Notebook: a nanobody against an Lrp/AsnC family transcriptional regulator

The target is an Lrp/AsnC family transcriptional regulator from a Paracoccaceae bacterium, and the binder is a nanobody. The site poses a mixed chemical problem. Nonpolar side chains lie close to a crowd of lysines and arginines, with one acid among them. A binder has to cover the greasy surface and also find suitable partners for the charge. Every structure and every verdict on binding below is computed, with no experiment behind it.

Target sequence: MDRIDLVDRMILMELQKNSNQPLDQIAEAVGKSKTPVWLRMKRLAEKGIIKKFTVDVDFEKIGFEACFFVFIKTSEHEAGWQKQFLKAIRGRPEVLEAHRLAGDFDYILKVRVENAKAYDKFYQELIRQVKIYNVTALISMEEIKSTNELNLTSVADLEKSQEDE

Starting nanobody: QVQLQESGGGLVQAGGSLRLSCAVSGSGFSIVMLDWYRQAPGKQRELVASLMVTGIPGYADSVKGRFTITRDNAKNTVYLQMNSLKPEDTAVYYCHALLYNVITERGQYTYWGQGTQVTVSS

Predicted starting complex, target first:
Amino acid sequence: MDRIDLVDRMILMELQKNSNQPLDQIAEAVGKSKTPVWLRMKRLAEKGIIKKFTVDVDFEKIGFEACFFVFIKTSEHEAGWQKQFLKAIRGRPEVLEAHRLAGDFDYILKVRVENAKAYDKFYQELIRQVKIYNVTALISMEEIKSTNELNLTSVADLEKSQEDE
Amino acid sequence: QVQLQESGGGLVQAGGSLRLSCAVSGSGFSIVMLDWYRQAPGKQRELVASLMVTGIPGYADSVKGRFTITRDNAKNTVYLQMNSLKPEDTAVYYCHALLYNVITERGQYTYWGQGTQVTVSS
Repeated sequence: MDRIDLVDRMILMELQKNSNQPLDQIAEAVGKSKTPVWLRMKRLAEKGIIKKFTVDVDFEKIGFEACFFVFIKTSEHEAGWQKQFLKAIRGRPEVLEAHRLAGDFDYILKVRVENAKAYDKFYQELIRQVKIYNVTALISMEEIKSTNELNLTSVADLEKSQEDE
Repeated sequence: QVQLQESGGGLVQAGGSLRLSCAVSGSGFSIVMLDWYRQAPGKQRELVASLMVTGIPGYADSVKGRFTITRDNAKNTVYLQMNSLKPEDTAVYYCHALLYNVITERGQYTYWGQGTQVTVSS
């Protein structure tokens, strides 16, 4: 099983910054020649580490001004409900993320819509498809940080206070 | 469904040129990478060129400087321009796609073309 090394991680970090940059720039940034860099990139894609290429859209500028974080607690414990629930949320383009949680809530959704009225319409359509007992919807008042750029060489034990300086 | 349709192969004299085409059609996927491979009789299939969907190309040493991989986004077609052809370039050339399933969002898969014969005579 192939492992990724520091150079692979540096390549991934460059691509996170700008996937449109020329191979020459990526190679210079990681201190390698072009051929080994593109071979590494090909391997990273083939392994599914480079997942897909897409764009980051400013949703507010095109009229999607509301973001809701929806916490769901279910009294249903059978697989039939879960299958119905997953089918319902996977079919909704308003749902950008869905996660199953450990704790007092069972799921969280990130929902992007035009406004609160659009959220209510989304919610009414969702509860017609699947029974949901306990829902807490929180509106995001301010997006303080949203990034897909992760330091892929950082050690999780690095102190957060060092980053603030 | 994904379909890959290759064309442009044929017989050419040494020093000549050919342009291979691979049209990618279908729905339910996004392209991650498009490749050309080749396989000569009795040899293993080998990578010739790759193009990340972002436009970053790469080439095997044996073809660097002679072959160019490009993509026409409007036609969803990848090309392999092969110049200064040599008899050792004789092989079946295969289009290969690395795709992401946008319907399920559950991962990547690959798809191979049927191949097109390139024969370079001396």

Residues are numbered sequentially along each chain, not by an antibody scheme. In the starting model, CDR2 covered the nonpolar part of the site: M52 lay on target M41 and F53, V53 on target F53, and I56 on target L23 and M41. S50 touched target W38 and hydrogen-bonded to target K42. In CDR1, D35 formed a salt bridge with target K42 but sat near the like-charged target E46. In CDR3, L98 met target A45, Y100 lay against target K51 and K52, and Q108 hydrogen-bonded to the target backbone. This design was the first reference.

1. The first mutant was V53W/G58V/Y100D. Its predicted binding was greatly reduced, and the reference stayed. V53 had rested on target F53, G58 had sat at the edge of target W38, and Y100 had covered target K51 and K52. The mutant had no reliable modelled placement, so its new contacts cannot be read. One inference is that the bulkier residues at 53 and 58 did not fit, but the three changes were not separated.

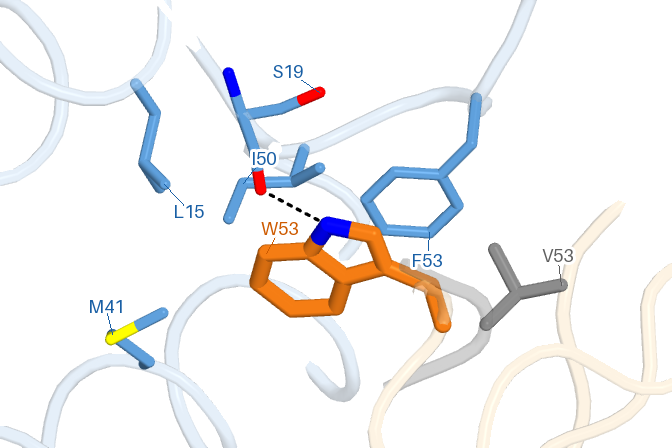
Close-up of V53W near target L15, S19, M41, I50 and F53, with the old side chain gray, the new one orange and the target's residues blue. Throughout, dashed lines are the polar contacts of just the one model drawn; the text counts only contacts that most of the models share.

2. The next mutant, S30N/V53K/T54R, was strongly disfavored by the calculation. The reference was kept. V53 and T54 had both touched target F53, T54 had also met target S19, and S30 had only grazed target K52. Again the model settled on no dependable pose. The likely problem is that two positive side chains replaced small, uncharged ones beside an aromatic residue, on a surface already rich in lysine.

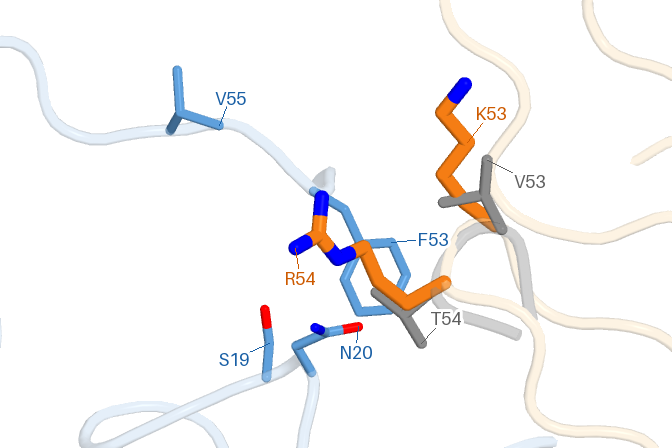
Close-up of V53K and T54R with target S19, N20, F53 and V55.

3. Q108H left predicted binding essentially unchanged, so it was not carried forward. Q108 had hydrogen-bonded through its side chain to the backbone of target G48, I50 and K51. H108 kept the bonds to I50 and K51 and lay against G48 and K51. Both side chains are polar and can hydrogen-bond, which probably explains the tie.

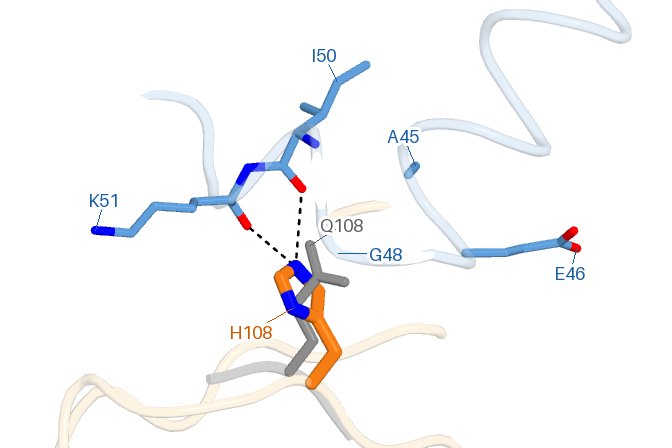
Close-up of Q108H with target A45, E46, G48, I50 and K51.

4. S30Y/T54Y/G58I underperformed the reference by a wide margin in silico and was set aside. The original residues were small: S30 near target K52, T54 against target S19 and F53, and G58 beside target W38. No trustworthy pose came out for the mutant. Added bulk at all three positions may have crowded the interface, though the result cannot be pinned on any one of them.

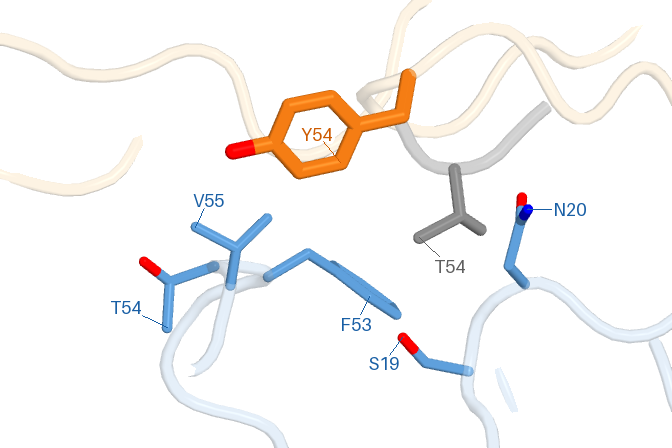
Close-up of T54Y with target S19, N20, F53, T54 and V55.

5. L98M/Y100E was computed to be highly unfavorable, and the reference did not move. L98 had touched target A45, and Y100 had lain across target K51 and K52. The mutant's placement was too uncertain to interpret. An acid facing two lysines looks sensible on charge alone, but it gives up the broad tyrosine ring, and that loss may have mattered more. The share due to L98M is unknown.

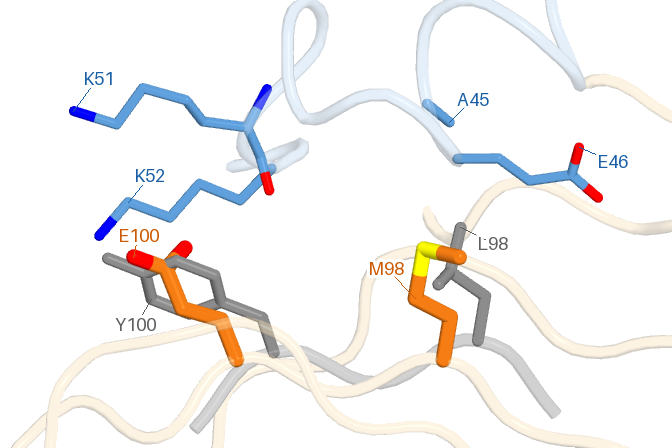
Close-up of L98M and Y100E with target A45, E46, K51 and K52.

6. M52F/T104A outperformed the reference in silico and became the new reference. M52 had met target M41 and F53; F52 touched those two and also target K42 and A45. Position 104 had no steady target contact before or after. R106 no longer sat close to the like-charged target R90. The wider reach of the aromatic ring is a plausible reason for the gain, but T104A was not tested apart from it.

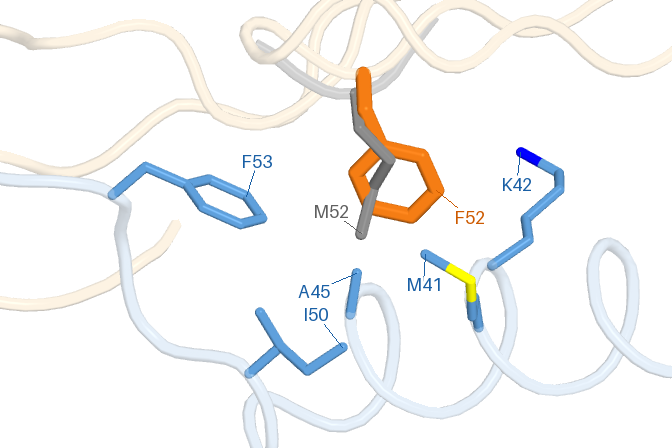
Close-up of M52F with target M41, K42, A45, I50 and F53.

7. F52I/L98W brought a large drop in predicted binding, so the reference was retained. I52 still touched target M41 and F53 but lost target K42 and A45. W98 moved from target A45 to target E46. S50 gained packing on target K42, while L47 lost target W38 and K64 lost its hydrogen bond to target T35. The smaller, non-aromatic I52 probably covered less surface, but the effect of L98W cannot be separated.

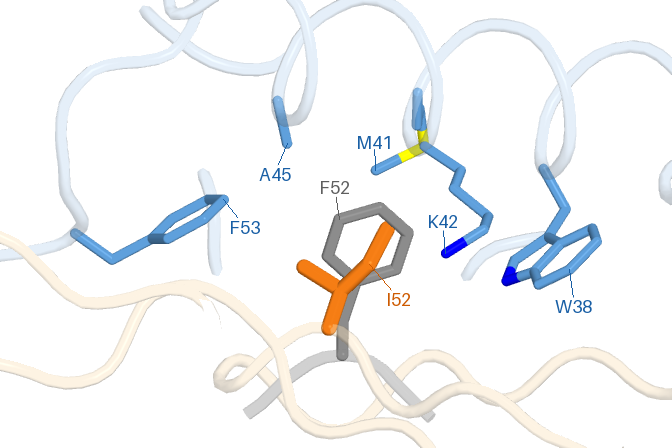
Close-up of F52I with target W38, M41, K42, A45 and F53.

8. S50T, a single change, was favored by the calculation and was carried forward as the reference. S50 had touched target W38 and hydrogen-bonded to target K42. T50 gave up that bond and packed on both residues. Nearby, T54 gained target S19, while F52 lost target A45 and F53. Threonine's extra methyl group, which adds nonpolar surface, may account for the improvement despite those losses.

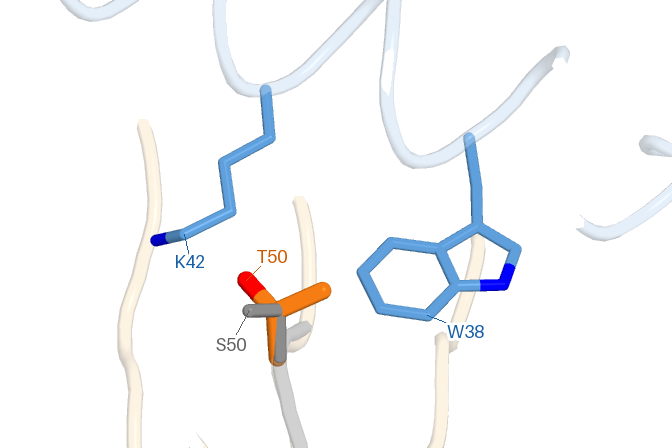
Close-up of S50T with target W38 and K42.

9. With I103Y, predicted binding was about the same, and the reference stood. Neither I103 nor Y103 made a steady contact with the target. That absence fits the lack of any clear effect.

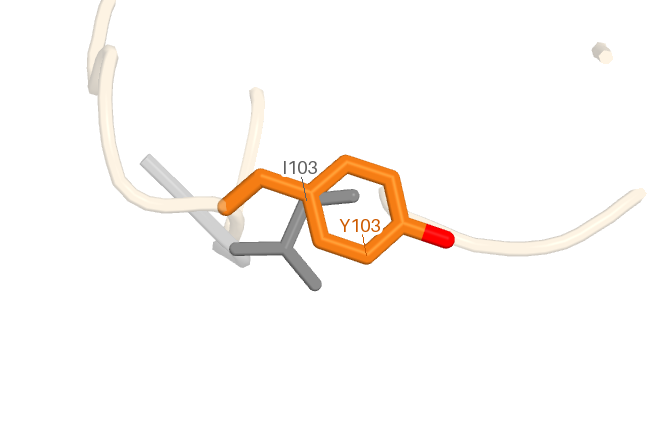
Close-up of I103Y, with no target residue near enough to be drawn.

10. P57T/L99T/I103Y improved predicted binding and replaced the reference. T57, like P57, only skimmed target L23 and W38, and position 99 touched nothing steadily. Y103 now packed on target G91. Elsewhere, V32 gained target K52, F52 regained target F53, and D35 was no longer close to target E46; Q108 lost its packing on target K51. I103Y alone had made no difference on the previous reference, so the gain seems to depend on P57T, L99T or the combination. The contacts do not show which.

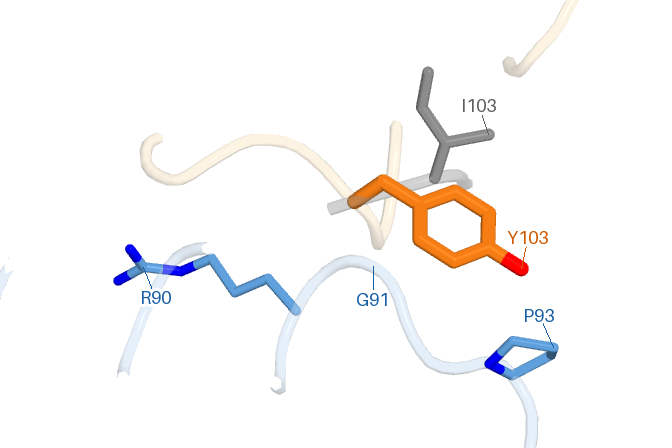
Close-up of I103Y with target R90, G91 and P93, the old binder laid onto the new pose.

11. F52Y, tested alone, was strongly disfavored by the calculation, and the reference remained. Y52 kept F52's contacts with target M41, K42 and F53, and its side chain added hydrogen bonds to the backbone of target W38 and K42. Y37 also gained a hydrogen bond to target E46, and Q108 packed on target K51. These contacts do not explain the drop. The added hydroxyl may cost more in this largely nonpolar spot than its bonds return.

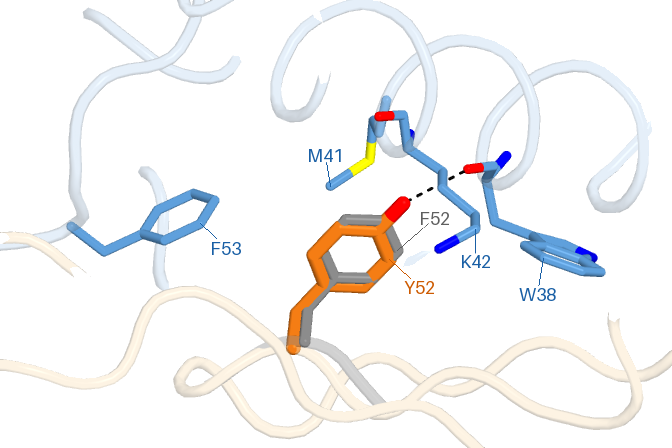
Close-up of F52Y with target W38, M41, K42 and F53.

12. D35Y was computed to be unfavorable and was not kept. D35 had formed a salt bridge with target K42; Y35 hydrogen-bonded to target E46 instead. T50 gained a hydrogen bond to target W38 and L98 gained target E46, but Y37 lost its bond to target K42 and K64 its bond to target T35. Losing the negative charge opposite a lysine is the likeliest reason.

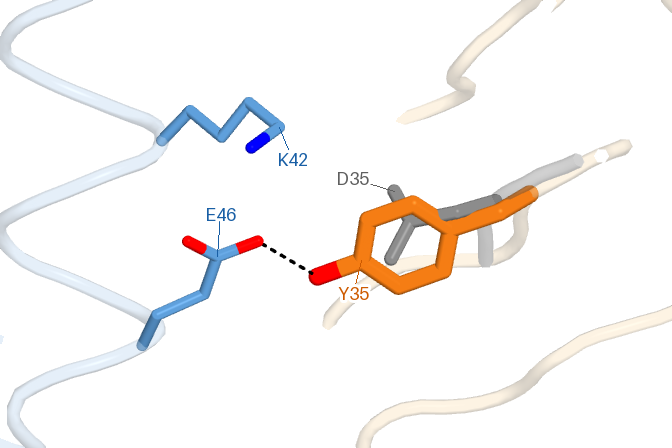
Close-up of D35Y with target K42 and E46.

13. G58A sharply reduced predicted binding, leaving the reference as it was. G58 had barely reached target W38, whereas A58 packed on it. F52 also packed on target W38 and T50 hydrogen-bonded to it, while K64 lost target T35. More contacts thus came with a worse result. Perhaps even one methyl group is too much bulk here.

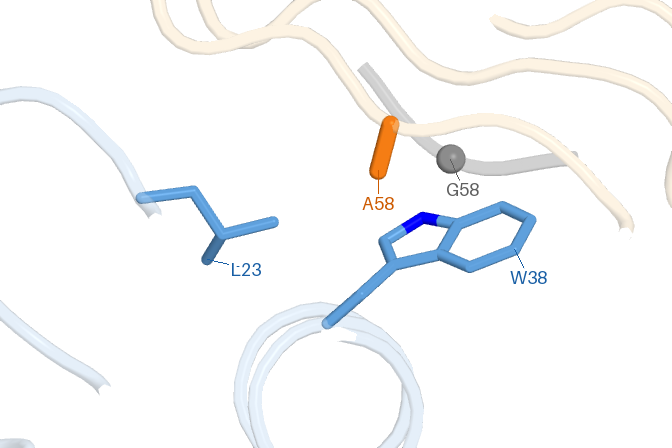
Close-up of G58A with target L23 and W38.

14. F52Y/Y59F/Y100H underperformed by a large margin in silico, and the reference was kept. Y52 again hydrogen-bonded to the backbone of target W38 and K42, and it packed on target W38, M41 and F53. F59 stayed at the edge of target W38, as Y59 had. H100 touched target K52 but lost target K51, which Q108 now met. F52Y had been just as unfavorable alone, so it may suffice to explain this result; the other two changes remain unresolved.

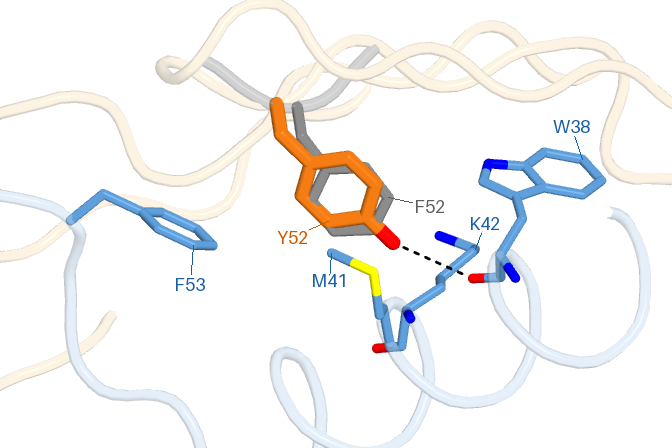
Close-up of F52Y with target W38, M41, K42 and F53.

15. Predicted binding was reduced by L98Y, and the reference held. L98 had packed on target A45. Y98 packed on target A45 and E46, and its side chain hydrogen-bonded to the backbone of both. Q108 gained target G48, but V32 lost target K52, T50 lost target W38, and F52 lost target F53. The larger side chain may have gained its own contacts at the expense of its neighbors'.

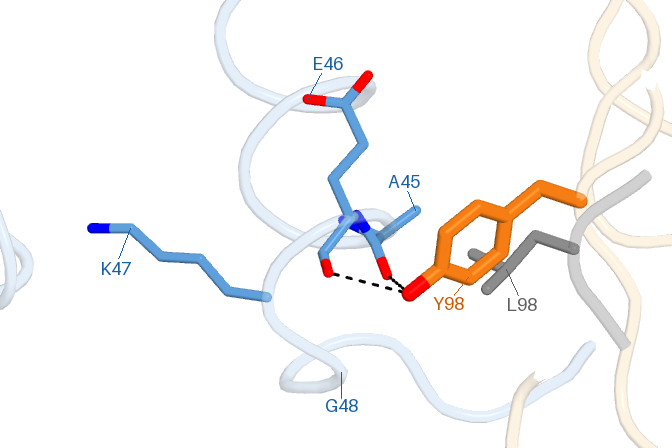
Close-up of L98Y with target A45, E46, K47 and G48.

16. M33I was neither better nor worse by any clear amount, so it was not adopted. Both M33 and I33 packed on target K42, although D35 again came close to target E46. Exchanging one nonpolar side chain for another of similar size probably changed little.

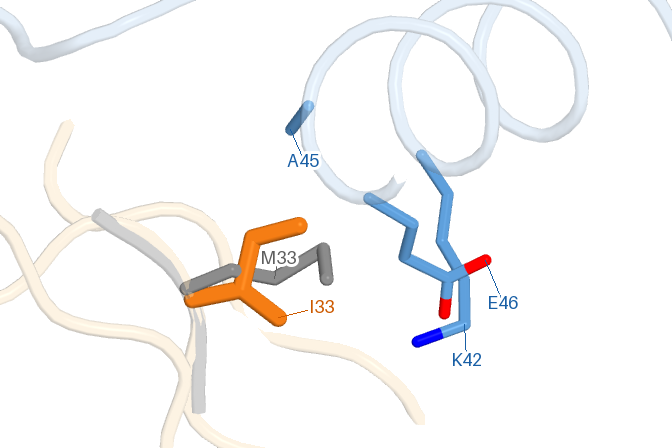
Close-up of M33I with target K42, A45 and E46.

The overall best was therefore the reference set by P57T/L99T/I103Y, which also carried M52F, T104A and S50T. Its predicted binding was far better than the starting design's.

Final nanobody: QVQLQESGGGLVQAGGSLRLSCAVSGSGFSIVMLDWYRQAPGKQRELVATLFVTGITGYADSVKGRFTITRDNAKNTVYLQMNSLKPEDTAVYYCHALTYNVYAERGQYTYWGQGTQVTVSS

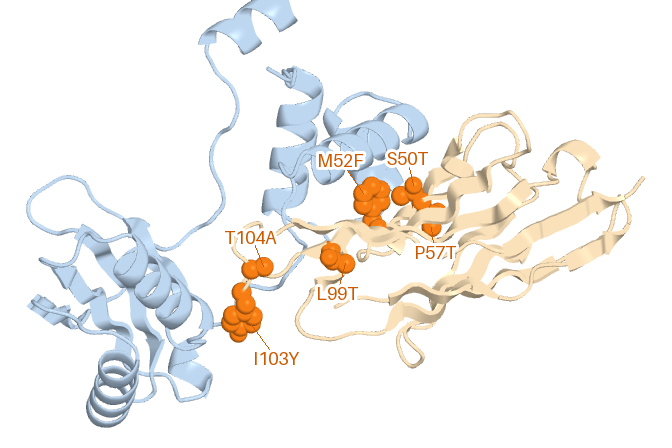
The whole final complex, target pale blue and binder pale orange, with side chains that differ from the start as orange spheres.

What this target wants from a binder

The predictions favor a nonpolar CDR2 core. Position 52 lies over target M41, K42 and F53 and favors phenylalanine; tyrosine was strongly disfavored there, even alone. Position 50 favors threonine against target W38 and K42. Position 58 favors glycine, since alanine alone was costly. At 53 and 54, small uncharged residues suit target F53 in the final model; larger or charged ones appeared only in unfavorable combinations, so that advice is tentative.

In CDR1, the predictions favor an acid at 35 to pair with target K42, while 33 accepts methionine or isoleucine. In CDR3, leucine at 98 suits target A45, and tyrosine there was worse. Tyrosine at 100 covers target K51 and K52, and every mutant that replaced it did poorly, though always alongside other changes. Position 108 needs a polar side chain able to hydrogen-bond to the target backbone; glutamine and histidine served equally. Tyrosine at 103 can reach target G91, but its benefit was seen only in combination.

The predictions warn against added bulk beside target W38, added positive charge near target F53, and judging a change by its contact count alone.